# Mutating a minibinder against a UspA domain-containing protein

The target was a UspA domain-containing protein.

Target sequence: MTVGLDGSPESAAAARWAADEAELRGASLDLVHAEEWLENPPLPVTTAEERRQWAEAVLRDTADETRRVHPSLKVDTRRVGGLPSLALAHAAEDSDMLVLGSRALGSVRGFLVGSTGAGTVVEAVRPVVLVRSLDRGDNPPDGARDRGPIVVGVDIHQRNEELLAFAFEEASRLRCPLVIIHGWSLPPVLSYAPDLDPGVQQEMAHGITTALDEMISPWHAKYPSLQVESRATIGQPAIQILDAASTAALVVVGRRIRHSAFGTHIGPITHAVMHHAAAPVAVIAHE

Starting minibinder: SDRRRAIRRLIIRIIEAIWDDDPDEAIRLLEELLRKYGPDLSPRAIRALRDLLEEIRAARRRQ

The predicted pose of the binder on its target:
Amino acid sequence: MTVGLDGSPESAAAARWAADEAELRGASLDLVHAEEWLENPPLPVTTAEERRQWAEAVLRDTADETRRVHPSLKVDTRRVGGLPSLALAHAAEDSDMLVLGSRALGSVRGFLVGSTGAGTVVEAVRPVVLVRSLDRGDNPPDGARDRGPIVVGVDIHQRNEELLAFAFEEASRLRCPLVIIHGWSLPPVLSYAPDLDPGVQQEMAHGITTALDEMISPWHAKYPSLQVESRATIGQPAIQILDAASTAALVVVGRRIRHSAFGTHIGPITHAVMHHAAAPVAVIAHE
Amino acid sequence: SDRRRAIRRLIIRIIEAIWDDDPDEAIRLLEELLRKYGPDLSPRAIRALRDLLEEIRAARRRQ
């Protein structure tokens, strides 16, 4: 497991999440600091040596805390140079995932992914998990990942094997329910033509529900004791996923490695989840 | 009716082509729908389908 550290509270939260996950997986933890360009120094004016010493202290202090909480966990540290988003993506190439922090923009305005975080999501071929600075509600913290289901946003018209494999394995590991959501809508232009045959929507809804169930069936057969719910509902897909994510342990969404005529590397649904889901968000690259 | 079923199936195929990222097929089917079944459609439906056609053509040009 690889964690990007920048000395922020949100990156410390990412390290704690990743340490818990690494212990559950029986994996090692690699704490990585990408040496920033000169644009965000920890102090207004710092020398290269002062920045190096600061970075080493961040890595050491985080590793020491991680080893104290997880005495059996193998923890390594390193600094990497170059453009931060590329350096982080490259550092995680051989890891199960890359874990990064994401800062809250106030209680209702969403989360700042930042240019490094967004760039890393685009560049990484491994899963990228964005961990927030969480507000703890009335519930005591007992391992935040044990509090709810894993929520997966799928698109039945794209390749979903990587998303489903990640989500089913993680739900099985955490022994929590899995909720799989395919939100869909008619093209917006067609919604302005109410005299189009309403049988279109009904016929598509049936076909989509059947296709979603067929997609899930072989995965559920591998994990027969896992509680799985599927939803193929018409409406705003991002809102449906975000509503379900409000109580989720993890939200899993995809991004395409290749551009398409109708989409980009990060589609509007995944972009909304990355910026607005309070739960940790796993972004899974796929073909 | 058979004509209404044909129109519905064309609309479904158009939407599926859009979801499958196949703008050439979507354009072909939209042009077929308007050519063959334009008289069976209201002026609002025709305008919506023409707007969709232009939106897809514009998206293809940005490739």

Every structure and outcome described here came from computation, and no binding was measured.

## Round 1: S42H

S42H performed about as well as the starting design in silico. Ser42, in a binder loop, had formed a hydrogen bond with the target's Asp195, whereas histidine simply rested against that residue. Trading the bond for a larger touching surface brought no apparent gain, so the starting sequence remained the working design.

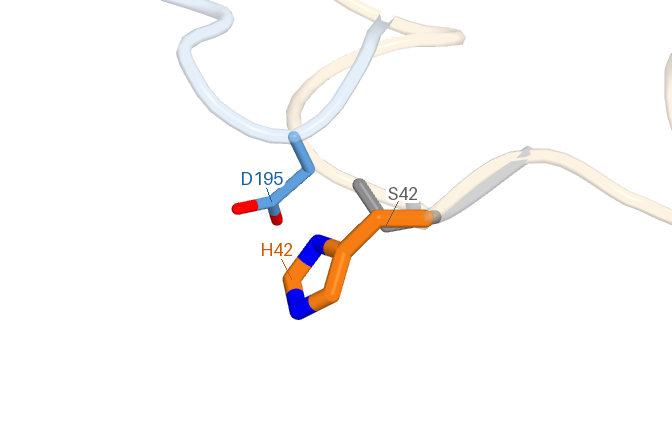
S42H beside the target's Asp195, with the old side chain in gray, the new one in orange and target residues in blue. Only one of the repeated predictions is pictured each time, with dashes for its possible hydrogen bonds; some don't hold up in repeat predictions, and the text doesn't count them.

## Round 2: W19F

W19F outperformed the working design by a wide margin in silico and was carried forward. In the binder's first helix, Trp19 had lain against the target's His157, Trp184, Met204 and Ile208. Phenylalanine kept all but the Ile208 contact, and the binder's Leu52 now reached the target's Pro187.

The contacts alone did not explain so large a gain. Possibly the smaller ring fitted this largely nonpolar site more comfortably, letting the helices settle against the target.

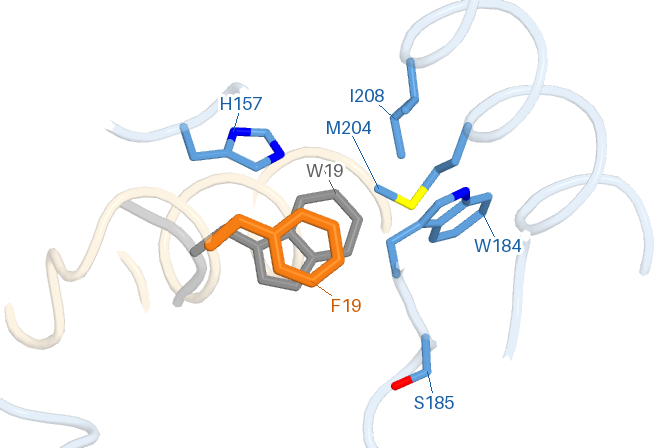
W19F among the target's His157, Trp184, Ser185, Met204 and Ile208.

## Round 3: I12V + D20N

I12V + D20N left in silico performance essentially unchanged and was not kept. Both positions lay in the first helix. Valine, one carbon shorter than isoleucine, still met the target's Val200, Glu203 and Met204. The binder's Asp20 had been hydrogen-bonded to the target's His157, which asparagine only grazed.

Meanwhile, the binder's Glu16 and Leu52 gained contact with the target's Met204 and Leu190, respectively. Either the changes mattered little or their effects cancelled.

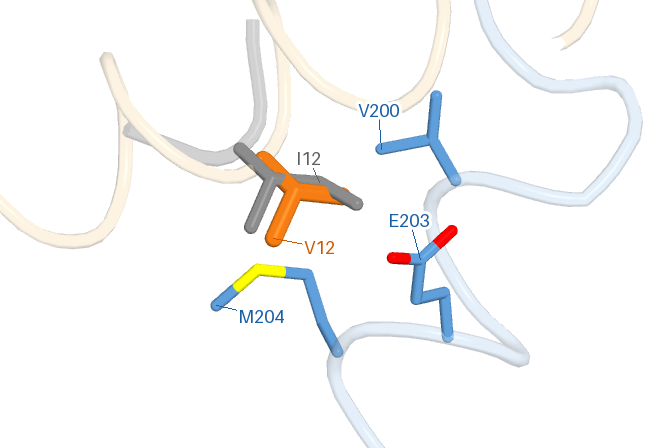
I12V beside the target's Val200, Glu203 and Met204.

## Round 4: I12V + E16W

I12V + E16W outperformed the working design in silico, and both mutations were retained. Val12 again preserved the contacts of isoleucine. One helical turn along, Glu16 had only brushed the target's Met204, but tryptophan spread across His157, Met204, Gly207, Ile208 and Ala211. The binder's Phe19 also reached the target's Ile208, while Leu52 shifted from Pro187 to Leu190.

Glycine and alanine leave room on a helix surface for a broad ring, and methionine and isoleucine offer it nonpolar neighbors. Trp16 was therefore the likelier source of the gain, although it was never introduced alone.

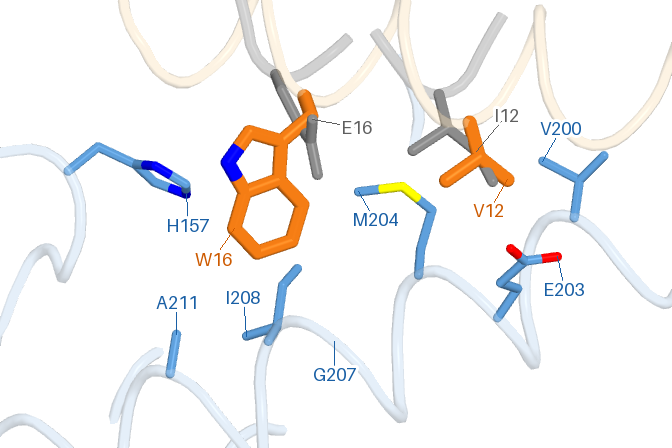
I12V + E16W with the target's His157, Val200, Glu203, Met204, Gly207, Ile208 and Ala211.

## Round 5: I18F

I18F underperformed in silico and was discarded. Ile18, in the first helix, had made only marginal contact with the target's Pro187. Phenylalanine engaged Pro187, Val189, Leu190 and Phe262, but its neighbors rearranged. The binder's Ile15 exchanged the target's Pro187 and Leu190 for Leu186, and Phe19 exchanged Ile208 for Pro187. The binder's Asp21 gained a hydrogen bond to the backbone of the target's Phe262.

The ring seemed to compete for surface that Ile15 already covered. A mutation can enrich its own contacts while disturbing the fit around it.

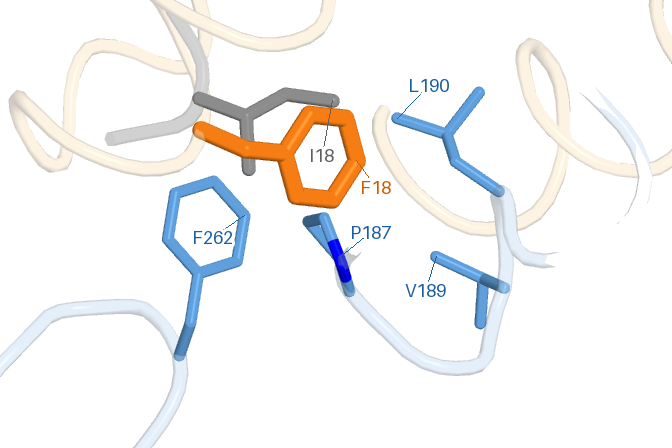
I18F near the target's Pro187, Val189, Leu190 and Phe262.

## Round 6: D21E + P23Y + R44S

D21E + P23Y + R44S outperformed the working design in silico and replaced it. In the loop after the first helix, Asp21 had lacked a stable partner, whereas the longer glutamate formed a salt bridge with the target's Arg256. Neither proline nor tyrosine at position 23, in the second helix, held a steady contact with the target.

In the third helix, Arg44 had skimmed the target's Tyr192 and Pro194, and serine lay just as lightly against Tyr192, Ala193 and Asp195. The binder's Leu52 moved back from Leu190 to Pro187. The salt bridge offered the most direct explanation, but the credit could not be divided among the mutations.

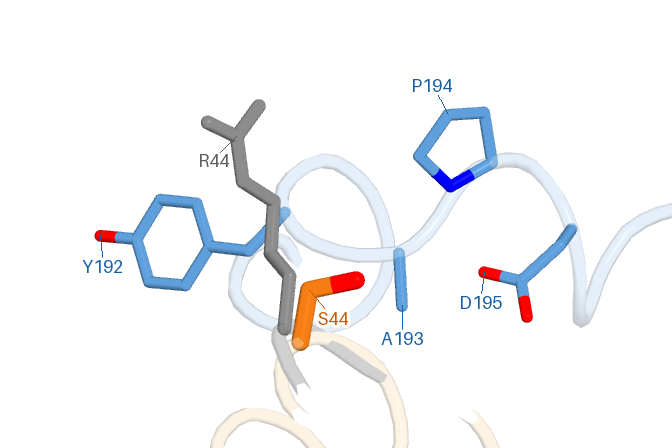
R44S near the target's Tyr192, Ala193, Pro194 and Asp195.

## Round 7: I15W + F19Y

I15W + F19Y underperformed severely in silico and was dropped. The binder's Ile15 had sat against the target's Pro187, Leu190 and Met204, with Phe19 next to it on His157, Trp184 and Met204. The mutant could not be placed reliably on the target, so its contacts were unknown.

Tryptophan added considerable bulk, and tyrosine added a hydroxyl that would need a partner if buried. Either could have upset this closely fitted part of the first helix.

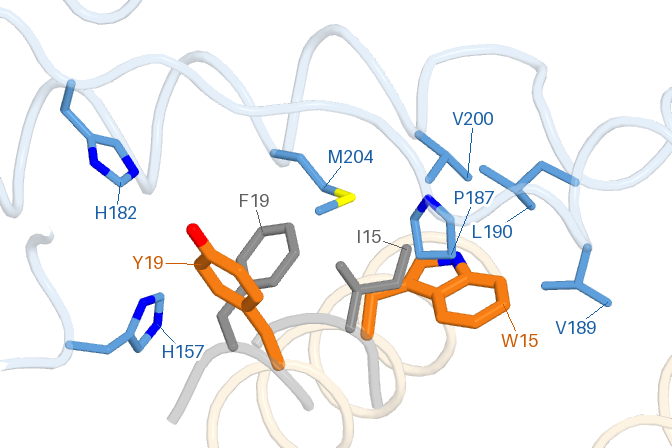
I15W + F19Y with the target's His157, His182, Pro187, Val189, Leu190, Val200 and Met204.

## Round 8: D51E

D51E matched the working design in silico and was not adopted. Both aspartate and glutamate at this third-helix position touched the target's Val189. Valine offers no partner for a charge, which may explain why lengthening the acidic side chain achieved little.

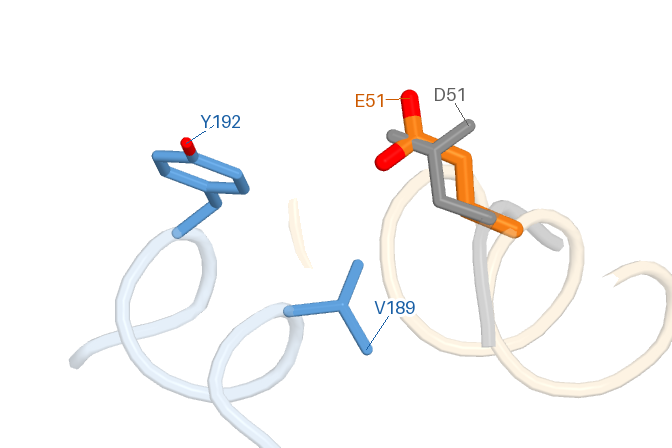
D51E beside the target's Val189 and Tyr192.

## Round 9: E31R + A45T + R47E

E31R + A45T + R47E made no appreciable difference in silico, so the working design stood. The charge reversals, at position 31 in the second helix and 47 in the third, had no lasting target contacts before or after.

The binder's Ala45, also in the third helix, had touched the target's Leu196. Threonine instead met Ala193 and Asp195, hydrogen-bonding to both the side chain and backbone of Asp195. Such bonds replace bonds to water, so their net benefit may have been small.

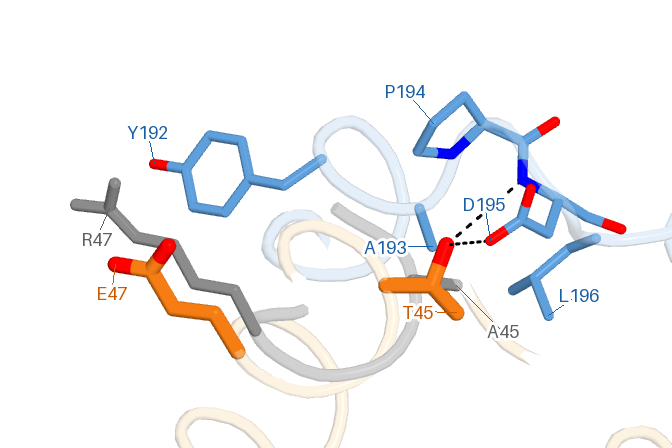
A45T + R47E with the target's Tyr192, Ala193, Pro194, Asp195 and Leu196.

## Round 10: R8Y + L52W

R8Y + L52W greatly underperformed in silico and was set aside. Arg8, in the first helix, had lain along the target's Gly199 and Val200 and formed a salt bridge with Glu203. Tyrosine touched Leu196, Gly199 and Val200 but could not supply the charge. In the third helix, Trp52 met the same Pro187 and Val189 as leucine had.

The binder's Leu41 and Ala48 gained contacts with the target's Leu196 and Tyr192. However, Ile11, Val12 and Ile15 lost their respective contacts with the target's Leu196, Val200 and Leu190. This suggested that the first helix had been unseated, whether by the missing salt bridge, the added bulk or both.

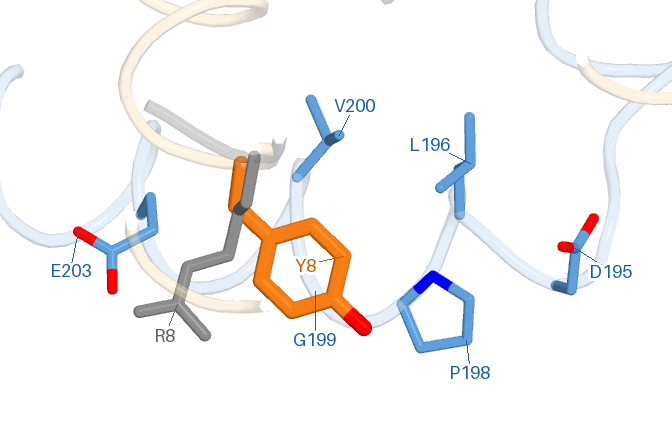
R8Y with the target's Asp195, Leu196, Pro198, Gly199, Val200 and Glu203.

## Round 11: A45T

A45T alone performed on a par with the working design in silico and was not retained. Threonine again traded the target's Leu196 for Ala193 and Asp195, with a hydrogen bond to the latter, and the binder's Ala48 reached the target's Tyr192. With the charge reversals absent, this round indicated that the polar contact offered no net advantage over alanine's nonpolar one.

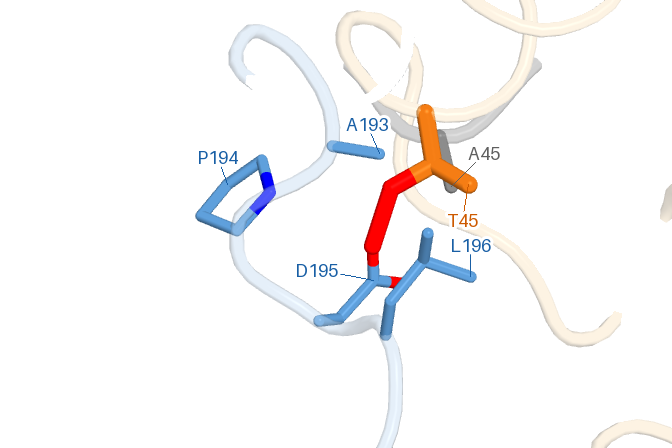
A45T beside the target's Ala193, Pro194, Asp195 and Leu196.

## Round 12: R9L + F19V + D51G

R9L + F19V + D51G underperformed by a large margin in silico and was rejected. In the first helix, Leu9 pressed against the target's Glu203, which arginine had scarcely reached. Val19 kept the target's His157 but lost Trp184 and Met204, and Gly51 gave up Val189.

The binder's Arg8 gained packing against Glu203, Trp16 exchanged the target's Ala211 for Ile156, and Glu21 lost its salt bridge to Arg256. Valine probably underfilled the site that phenylalanine had occupied, although glycine could also have destabilized the third helix.

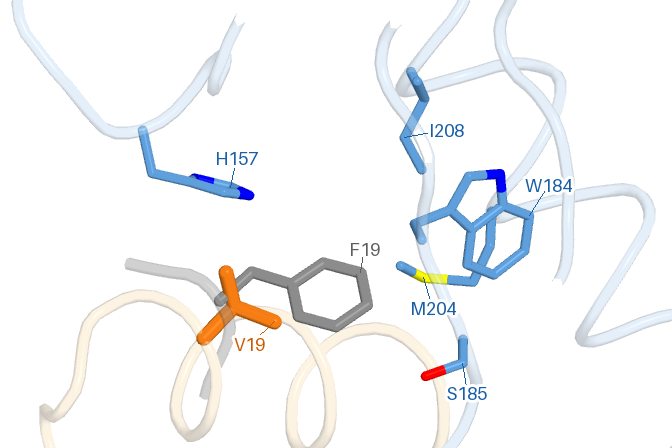
F19V among the target's His157, Trp184, Ser185, Met204 and Ile208.

## Round 13: W16Q + E21Q

W16Q + E21Q markedly underperformed in silico, and the working design was kept. Of the broad target patch that Trp16 had covered, glutamine retained only Met204. Neutral Gln21 lost the salt bridge to the target's Arg256, and the binder's Ile15 slipped off the target's Leu190. The result fitted the interpretations of rounds 4 and 6, without showing which loss cost more.

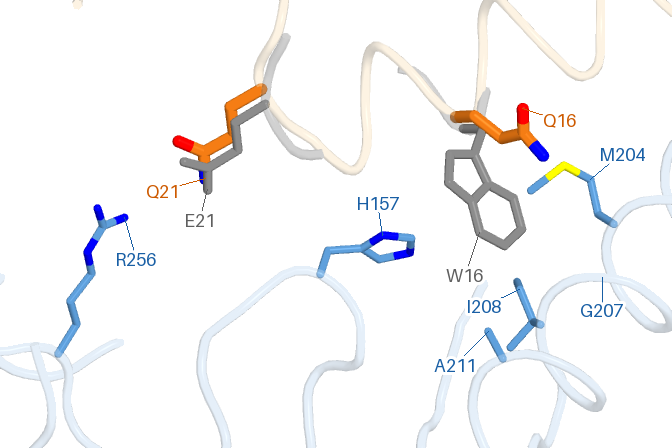
W16Q + E21Q with the target's His157, Met204, Gly207, Ile208, Ala211 and Arg256.

## Round 14: R8I + S42R + S44M

R8I + S42R + S44M underperformed in silico and was not carried forward. Ile8 stayed on the target's Gly199 and Val200 but lost the salt bridge to Glu203. Arg42 replaced serine's hydrogen bond to the target's Asp195 with a salt bridge, and Met44 made firmer contact with Tyr192 than serine had. The binder's Arg4 also hydrogen-bonded to the backbone of Asp195.

These additions did not rescue the design. One reading was that the charge pair at position 8 mattered more than new contacts around Asp195.

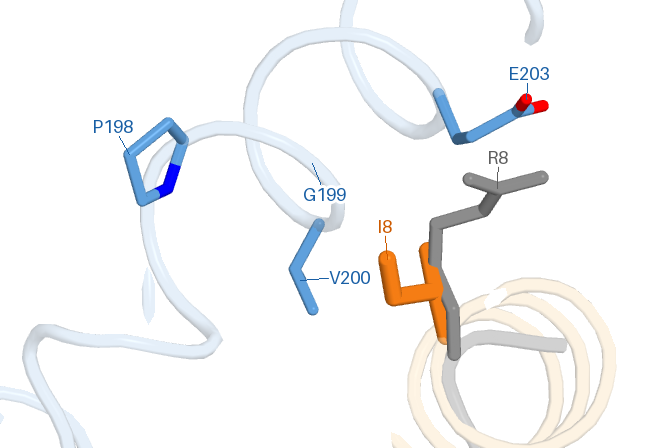
R8I near the target's Pro198, Gly199, Val200 and Glu203.

## Round 15: R8Y + D20N

R8Y + D20N underperformed heavily in silico and was discarded. The mutations replaced the binder residues that had formed the salt bridge to the target's Glu203 and the hydrogen bond to His157, and no dependable bound arrangement emerged.

D20N had been tolerated alongside I12V in an earlier design, whereas every variant lacking Arg8 underperformed. Suspicion therefore fell on R8Y, though position 8 was never mutated alone.

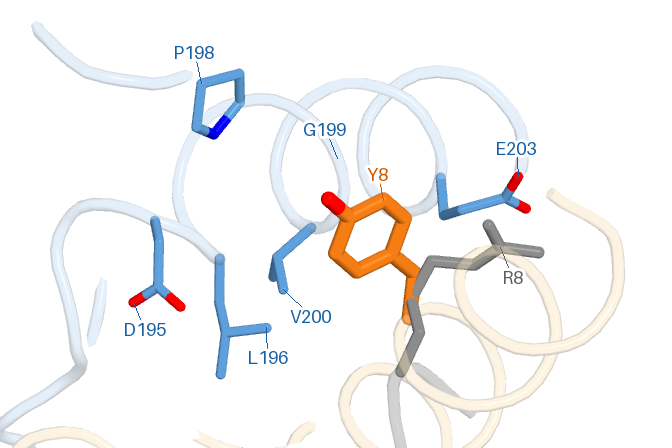
R8Y with the target's Asp195, Leu196, Pro198, Gly199, Val200 and Glu203.

## The final design

The best design was the one from round 6, carrying I12V + E16W + W19F + D21E + P23Y + R44S. It far outperformed the starting design in silico, and its interface was predicted with confidence.

Final sequence: SDRRRAIRRLIVRIIWAIFDEDYDEAIRLLEELLRKYGPDLSPSAIRALRDLLEEIRAARRRQ

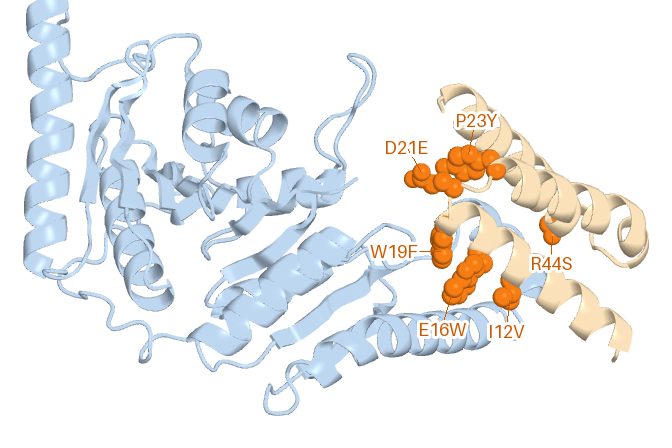
The final complex, with the target in pale blue, the binder in pale orange and side chains that differ from the start as orange spheres.

## What this target wants from a binder

The predictions favored a nonpolar face on the first helix, with each side chain sized to its site. The binder's Ile11, Val12 and Ile15 covered the target's Leu196, Val200, Met204, Pro187 and Leu190, supported by Leu52 on Pro187 and Val189. Position 19, against the target's His157, Trp184 and Met204, did best with phenylalanine, the clearest gain from a single mutation. Position 16 appeared to suit a broad tryptophan ring over the target's Gly207, Ile208 and Ala211.

The favored designs flanked this face with complementary charges: arginine at binder position 8 for the target's Glu203, and glutamate at 21 for Arg256. The binder's Asp20 and Ser42 added hydrogen bonds to His157 and Asp195, but seemed more replaceable.

The predictions argued against phenylalanine at binder position 18 and tryptophan at 19. Less directly, because the mutations came in groups, they disfavored tryptophan at 15 or 52, valine or tyrosine at 19, glutamine at 16, and loss of charge at 8 or 21. Extra contacts around the target's Asp195 brought no predicted benefit, and added bulk was favored only where the target appeared to have room for it.